A tyrosine near the N-terminus of the target, a DUF2267 domain-containing protein from Alphaproteobacteria, lay where the first two helices of an 81-residue minibinder could both reach it. All structures and changes in binding described here were computed, not measured.

Target sequence: MTVPMDYLYASRDFRRFLGSVKERAMLATNNQSYAVTRAVLHVFRSHLALRDVLVFAEILPPLLRVTFLEGLGAEHKPIAFPDRQTLLEEVKAVREPHNIAPDSAIDDVAEILRAEIGEATLRRVLGRMPQDAQAYWLAS

Starting binder: STYEHFKHIAEALREVGLSSDELLNILKVLLRFFPGISKKEFNEHIDAVKELHKKYIPDDPKGLEKIVKELKKVYKEMKNQ

The predicted pose of the binder on its target:
């Protein structure tokens, strides 16, 4: 087996993504950028049925995909999406070293994700999911 | 090469400040995206992880042993299923 093509640039793409989040969210370190990104991804995941988790994972860059899927177990039990303020509170509550998510955290990560994987790709995948899943990543 | 590719991935993960446990959890997920990985390629992955652990955390040989042991366990599970 050779390394799959989408993994050839995984480290570069990961560093670029986290650097962009760091800049947009005005974070001080790459550790903080990772922690905030992980928190935003995991809060989203916690509100998706398992099928939708796996579908969404497929469009992520490789190291974001593994970050998104880390800790997912057979006991995954999604809760319905709450309002945006509650989602932000959940992001801030994720117990991760360096998680100092600003109030803008979901919007900041969503902006960079749209730039990195494309709004058309996001709309295609999210269009098969509940409206609240679409609202998480797509501006309205 | 495959070894250099795994080295760059492991290095990027180390640079974001993951604990050894966090790194292990991420690497276990990453490995499952290579279900056709050969024994030689898996050993190259292990060698890259060892090199970077020694570079970044030389004082924690038990952390390295845990990572190597758990990744080998995942590899065995992948090949037996």
């Amino acid at each position: 087996m050779t390394v799959p093509m989408d993994y050839l640039y995984a480290s570069r793409d990961f560093r670029r993504f986290l650097g962009s989040v760091k800049e947009r969210a005005m974070l001080a370190t790459n550790n903080q950028s990772y922690a905030v990104t992980r928190a935003v991804l995991h809060v989203f995941r916690s509100h998706l049925a398992l099928r939708d988790v796996l579908v969404f994972a497929e469009i992520l860059p490789p190291l974001l995909r593994v970050t998104f899927l880390e800790g997912l177990g057979a006991e995954h039990k999604p809760i319905a999406f709450p309002d945006r303020q509650t989602l932000l509170e959940e992001v801030k509550a994720v117990r991760e070293p360096h998680n100092i998510a600003p109030d803008s955290a979901i919007d900041d990560v969503a902006e960079i994700l749209r730039a990195e994987i494309g709004e058309a790709t996001l709309r295609r995948v999210l269009g098969r999911m509940p409206q609240d899943a679409q609202a998480y990543w797509l501006a309205s | 090469s495959t070894y250099e590719h795994f080295k760059h991935i492991a290095e990027a993960l180390r640079e974001v400040g993951l604990s050894s446990d966090e790194l292990l959890n991420i690497l276990k997920v990453l490995l499952r995206f290579f279900p056709g990985i050969s024994k030689k390629e898996f050993n190259e992955h292990i060698d890259a992880v060892k090199e970077l652990h020694k570079k970044y955390i030389p004082d924690d040989p038990k952390g390295l042993e845990k990572i190597v042991k758990e990744l080998k366990k995942v590899y065995k599970e992948m090949k037996n299923q």

That tyrosine, target Tyr7, initially touched binder His5, Leu30, Phe33 and Phe34. The binder's first helix continued past target Ser11, Phe14 and Arg15 toward Asn31 and Tyr34, while its second covered target Val66 and Glu70. Each round edited the template, meaning the best binder up to that point.

## Round 1: Val16Ile and Phe33Ile

Binding was modelled for Val16Ile with Phe33Ile, which hurt it badly. In the template, binder Val16 met target Leu18, Asn31 and Tyr34, and binder Phe33 lay against target Tyr7, Arg65, Val66 and Leu69. The variant could not be placed reliably. Isoleucine, short and branched near the backbone, may have lacked the reach needed at position 33.

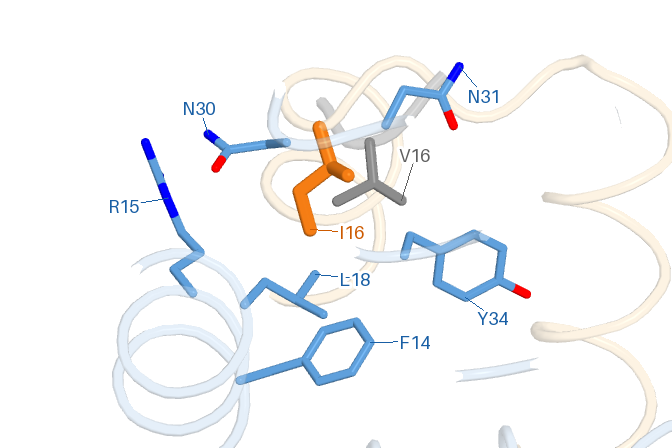
Val16Ile beside target Leu18, Asn31 and Tyr34, with the old side chain gray, the new one orange and target residues blue. In every panel, a dashed line is a polar contact in that particular model; the text counts only contacts that most of the models share.

## Round 2: Leu13Phe and Glu22Asp

The binder bearing Leu13Phe and Glu22Asp was predicted to stick far worse than the template. Binder Leu13 had rested on target Phe14, and binder Glu22 sat near the similarly charged target Glu96. No dependable complex emerged. Aspartate kept the negative charge, and the added ring may have crowded target Phe14.

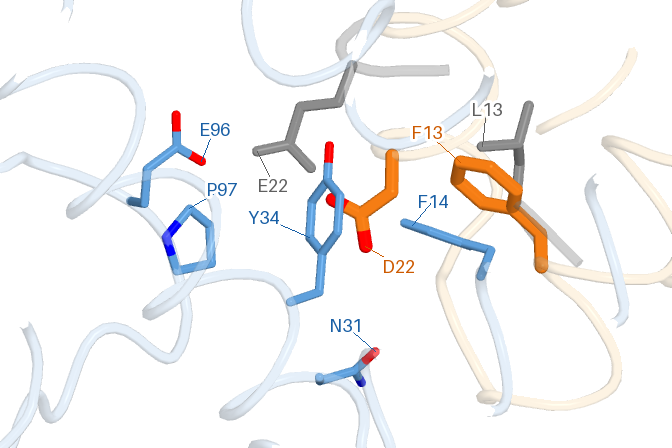
Leu13Phe and Glu22Asp with target Phe14, Tyr34, Glu96 and Pro97.

## Round 3: Val16Tyr and Gly36Trp

Taking on Val16Tyr and Gly36Trp resulted in a large predicted loss of binding. Binder Val16 had fitted against target Leu18 and Tyr34, while Gly36, in a binder loop, only grazed target Met1. The variant's placement was uncertain, leaving crowding at position 16 and lost loop flexibility as possible causes.

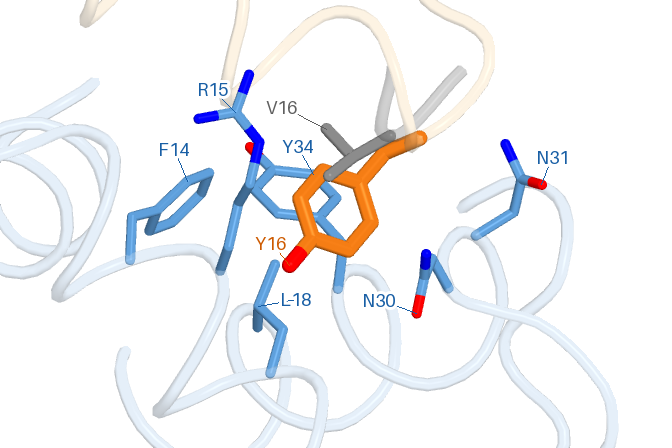
Val16Tyr, overlaid on the template's pose, near target Leu18, Asn31 and Tyr34.

## Round 4: Val16Ile and Glu41Tyr

As a variant of the template, Val16Ile with Glu41Tyr was a much weaker predicted binder. The first edit enlarged the side chain facing target Leu18 and Tyr34, and the second replaced a third-helix glutamate that had touched target Met1. Without a trustworthy model of the complex, the contacts did not explain the loss.

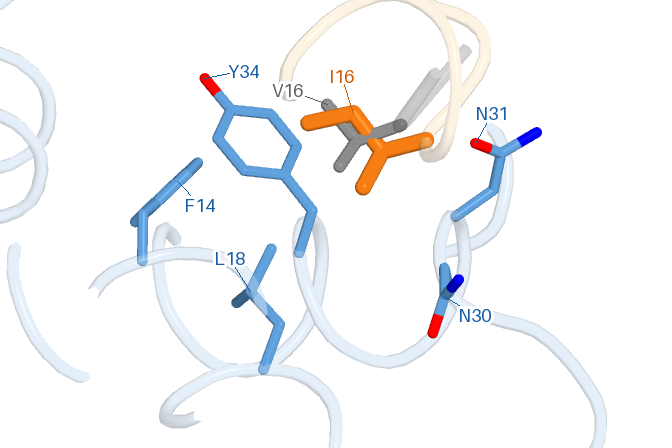
Val16Ile among target Phe14, Leu18, Asn31 and Tyr34.

## Round 5: Ile9Val and Ala12Leu

With Ile9Val and Ala12Leu in place, computed binding was far weaker than for the template. On the binder's first helix, Ile9 had contacted target Leu63, and Ala12 lay close against target Ser11 and Arg15. No clear binding arrangement remained. Valine may have left a gap, or leucine may have pushed the helix away.

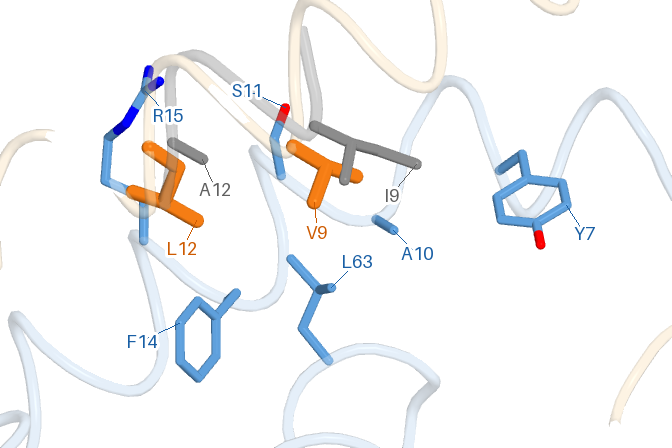
Ile9Val and Ala12Leu with target Ser11, Arg15 and Leu63.

## Round 6: Glu11Lys and Val16Tyr

Binding was computed for Glu11Lys with Val16Tyr, which sharply reduced it. Binder Glu11 had only brushed target Arg15, though a lysine there could repel that arginine. As in round 3, a variant with tyrosine at position 16 found no reliable position, suggesting limited room beside target Leu18 and Tyr34.

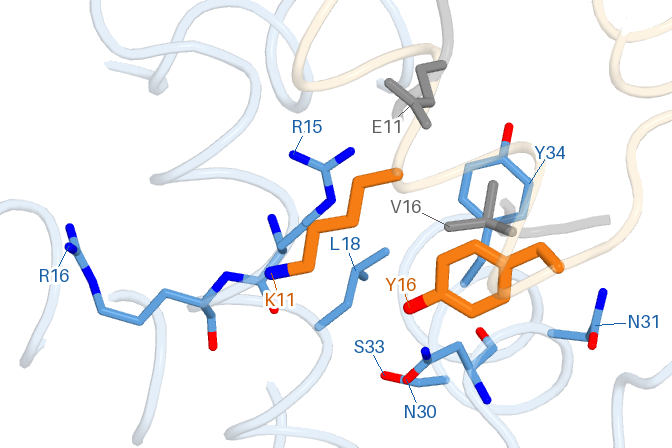
Glu11Lys and Val16Tyr, overlaid on the template's pose, near target Arg15, Leu18 and Tyr34.

## Round 7: His5Thr and Ile26Leu

The binder bearing His5Thr and Ile26Leu was predicted to stick far better than the template. Binder His5 had touched target Val3, Tyr7 and Leu8 and hydrogen-bonded to the Tyr7 backbone, whereas threonine kept only the Val3 contact. On the binder's second helix, Leu26 retained target Val66 and Glu70 and added Tyr34, perhaps because leucine branches farther from the backbone.

Elsewhere, binder Thr2 reached target Val3, and binder Val16 formed a backbone-to-backbone hydrogen bond with target Asn31 while losing target Leu18. Binder Phe33 lost its packing against target Tyr7. The edits' separate contributions were unknown, and both entered the template.

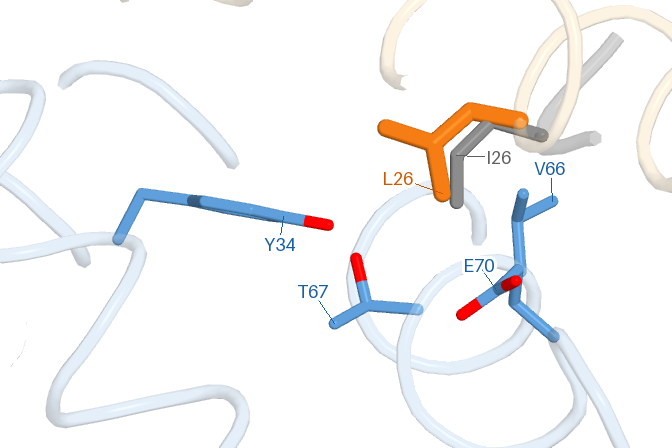
Ile26Leu with target Tyr34, Val66, Thr67 and Glu70.

## Round 8: Ile9Met and Val16Ile

Taking on Ile9Met and Val16Ile resulted in a large improvement in predicted binding. Binder Met9 kept isoleucine's contacts with target Ala10 and Leu63, extended to Tyr7 and made a backbone hydrogen bond to Ser11, as did the neighbouring binder His8. Binder Ile16 lost valine's hydrogen bond but nestled against target Leu18 and Asn31 as well as Phe14 and Tyr34.

Fuller nonpolar packing along the first helix probably helped, and both edits were carried forward. The losses with Val16Ile in rounds 1 and 4 may therefore have come from its partner edits or the older template.

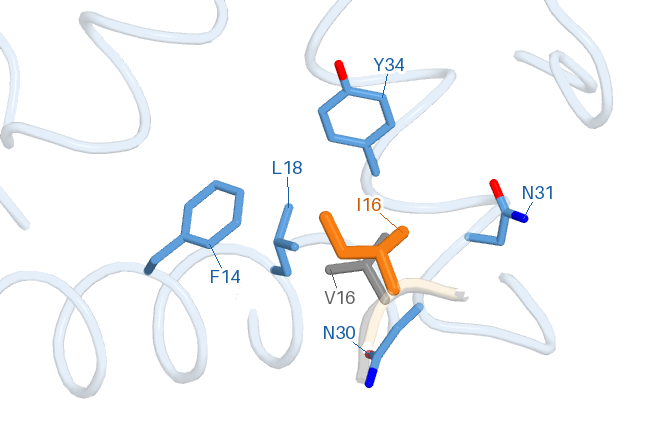
Val16Ile beside target Phe14, Leu18, Asn31 and Tyr34.

## Round 9: Ile16Leu and Leu30Phe

As a variant of the template, Ile16Leu with Leu30Phe was a far weaker binder in the prediction. Binder Ile16 had occupied the patch formed by target Phe14, Leu18, Asn31 and Tyr34, and binder Leu30 had touched target Val66. The new contacts were unresolved, but altered branching or the larger ring could have spoiled the fit.

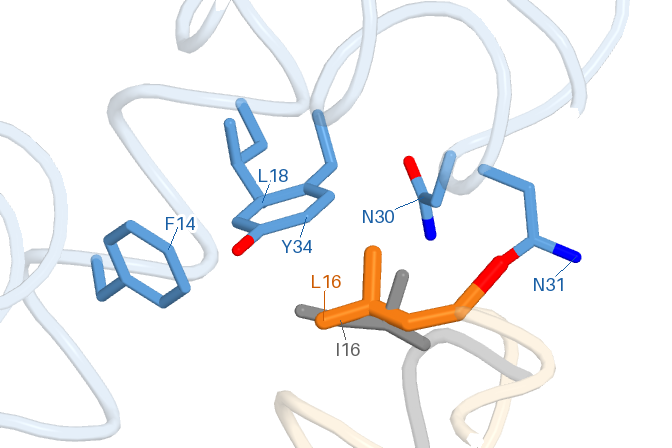
Ile16Leu with target Phe14, Leu18, Asn31 and Tyr34.

## Round 10: Met9Leu and Glu22Gln

With Met9Leu and Glu22Gln in place, predicted binding was much weaker than for the template. Binder Gln22 replaced a like-charge pairing with a hydrogen bond to target Glu96, though it lost Pro97. Binder Leu9 kept target Tyr7 and Leu63 but lost Ala10, and the backbone bonds from binder positions 8 and 9 to target Ser11 disappeared. Binder Thr2 and Glu15 also lost packing, so a less well seated first helix may have outweighed the new bond.

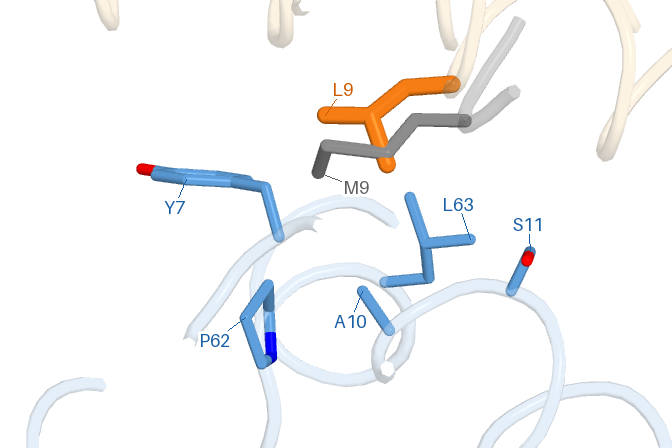
Met9Leu with target Tyr7, Ala10, Ser11 and Leu63.

## Round 11: Glu22Tyr and Leu26Ile

Binding was modelled for Glu22Tyr with Leu26Ile, which greatly weakened it. Binder Glu22 had lain by target Glu96 and Pro97, and binder Leu26 had spanned target Tyr34, Val66 and Glu70. The variant had no convincing placement. Restoring isoleucine may have given up the Tyr34 contact, although the new tyrosine could also have been responsible.

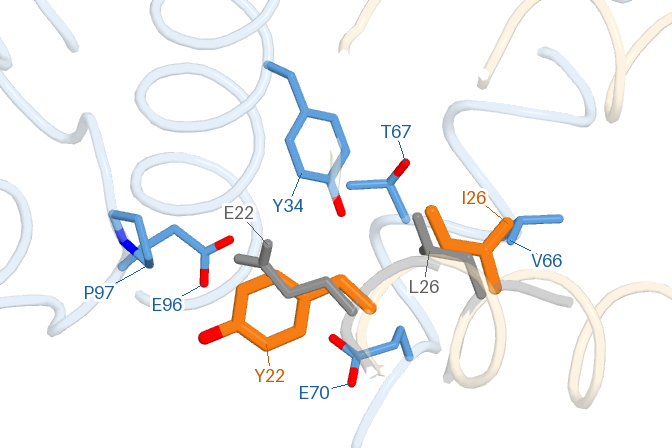
Glu22Tyr and Leu26Ile, overlaid on the template's pose, near target Tyr34, Val66, Glu70 and Glu96.

## Round 12: Ala12His and Ile16Leu

The binder bearing Ala12His and Ile16Leu was expected to stick far worse than the template. Binder Ala12 had sat against target Ser11, and binder Ile16 in the patch around target Phe14 and Tyr34. No reliable complex formed in the model, echoing both the larger residue at position 12 in round 5 and the leucine at 16 in round 9. Either could have disturbed a close fit.

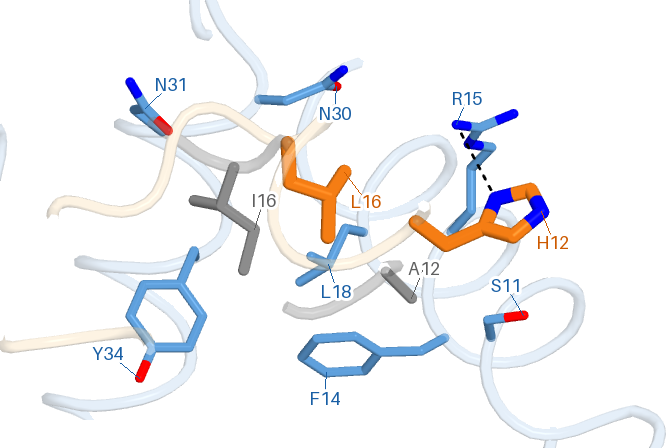
Ala12His and Ile16Leu with target Ser11, Phe14, Arg15 and Tyr34.

## Round 13: Arg14Phe and Phe33Met

Taking on Arg14Phe and Phe33Met resulted in an improvement in predicted binding. Position 14, on the binder's first helix, made no consistent target contact before or after. Binder Met33 preserved the backbone hydrogen bond to target Tyr7 and the packing against Tyr7, Pro62 and Val66, but let go of Arg65 and Leu69. Binder Pro35 newly touched target Met1. These contacts did not clearly account for the gain, and both edits joined the template.

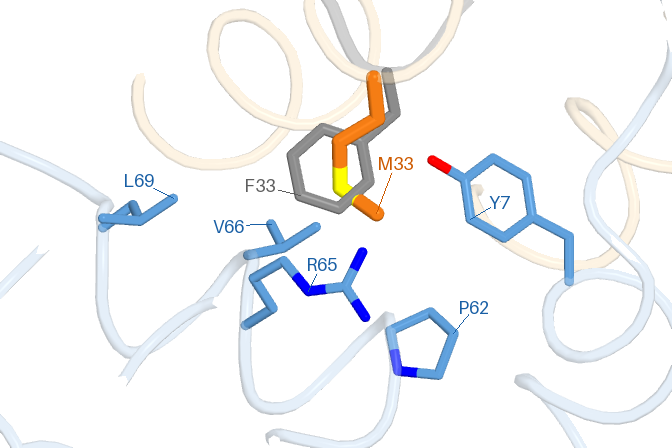
Phe33Met with target Tyr7, Pro62, Arg65, Val66 and Leu69.

## Round 14: Thr5Tyr and Leu26Tyr

As a variant of the template, Thr5Tyr with Leu26Tyr was a much weaker predicted binder. Binder position 5 kept target Val3 but traded Tyr7 for Leu8. Binder Tyr26 added hydrogen bonds to target Tyr34 and Arg38 and a contact with Thr67. However, binder Ile16 parted from target Leu18, binder Gly17 lost its backbone bond to target Asn31, and binder Glu22 left target Pro97. The rings may have made local contacts at the cost of the surrounding fit.

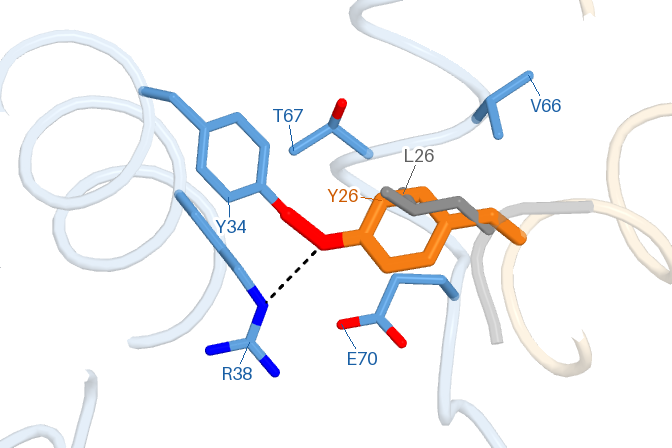
Leu26Tyr with target Tyr34, Arg38, Val66, Thr67 and Glu70.

## Round 15: Ile16Val and Phe34Tyr

With Ile16Val and Phe34Tyr in place, predicted binding was about the same as for the template, which was retained. Binder Val16 kept target Asn31 and Tyr34 but lost target Phe14 and Leu18. In the binder loop, the new tyrosine touched target Met1 and Tyr7 just as phenylalanine had. Binder Thr5 gained target Leu8, while binder His8 lost its bond to target Ser11. Either the lost contacts mattered little here or the other changes offset them.

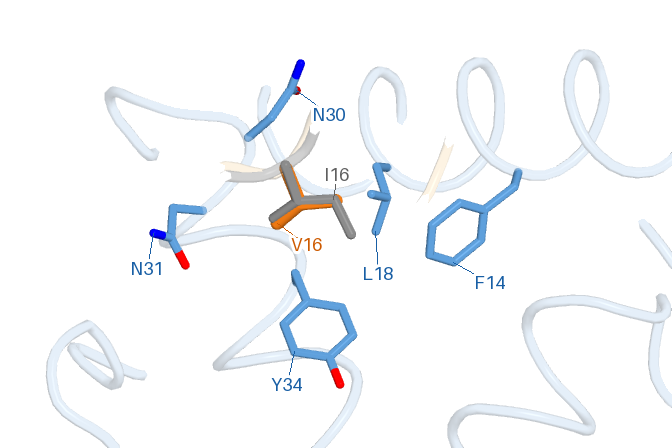
Ile16Val with target Phe14, Leu18, Asn31 and Tyr34.

## Round 16: Leu18Tyr and Leu30Arg

Binding was computed for Leu18Tyr with Leu30Arg, which hurt it severely. Leu18, in the loop after the binder's first helix, had leaned on target Tyr34, and binder Leu30 on target Val66. The variant could not be positioned with confidence. A long, charged arginine probably suited that nonpolar spot poorly, and tyrosine may have crowded the loop.

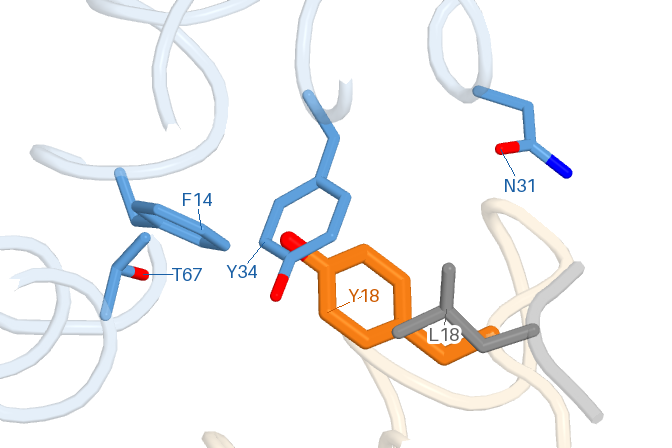
Leu18Tyr, overlaid on the template's pose, near target Phe14, Asn31, Tyr34 and Thr67.

## Round 17: Leu26Asp and Leu30Gly

The binder bearing Leu26Asp and Leu30Gly was predicted to stick worse than the template. Binder Asp26 still touched target Val66, but exchanged leucine's other packing for a hydrogen bond to target Tyr34 and a negative charge beside target Glu70. Binder Gly30 scarcely reached target Val66. Binder Thr2 lost target Met1 and Val3, and binder Met33 its bond to target Tyr7, although binder Glu41 picked up target Met1. Reduced nonpolar contact and charge repulsion were plausible causes.

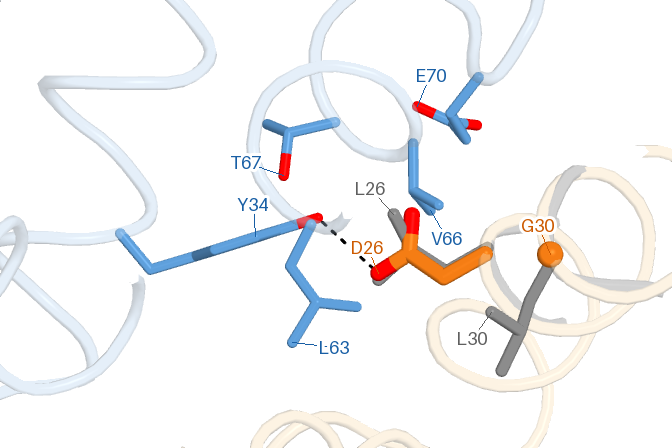
Leu26Asp and Leu30Gly with target Tyr34, Leu63, Val66 and Glu70.

## The resulting binder

The best design was the template from round 13, carrying His5Thr, Ile9Met, Arg14Phe, Val16Ile, Ile26Leu and Phe33Met. It was predicted to bind far better than the starting binder, and its interface was modelled with confidence.

Final binder: STYETFKHMAEALFEIGLSSDELLNLLKVLLRMFPGISKKEFNEHIDAVKELHKKYIPDDPKGLEKIVKELKKVYKEMKNQ

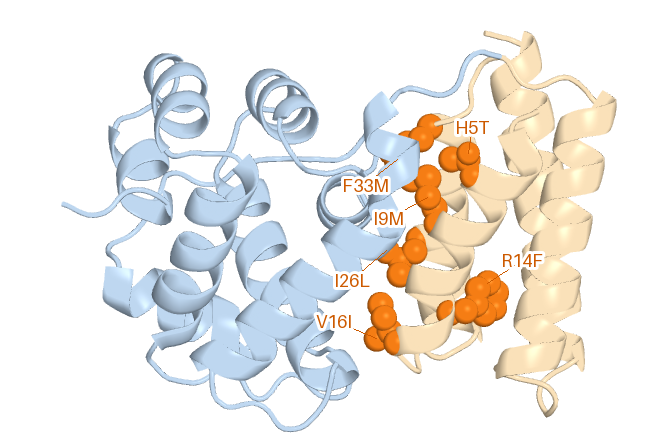
The whole final complex, with the target pale blue, the binder pale orange and side chains that differ from the start as orange spheres.

## What the target favored

The predictions favored medium-sized nonpolar side chains on two binder helices, spanning the site from target Tyr7 to target Tyr34. Because edits always came in pairs, each preference remained an inference. On the binder's first helix, the favored set was a compact Thr5 by target Val3, a flexible Met9 reaching target Tyr7, Ala10 and Leu63, a small Ala12 against target Ser11, and Leu13 on target Phe14. Position 16 suited isoleucine or valine, both branched near the backbone. Binder Glu15 formed a salt bridge with target Arg15 but was never varied.

Farther along the binder, the predictions favored Leu18 and Leu26 against target Tyr34, Leu26 and Leu30 over target Val66, and Met33 followed by either phenylalanine or tyrosine beside target Tyr7. They disfavored variants with larger residues at binder positions 12, 13, 18 or 30, leucine or tyrosine at 16, and charge at 26 or 30. New hydrogen bonds from positions 22 or 26 did not improve predicted binding when packing was lost elsewhere.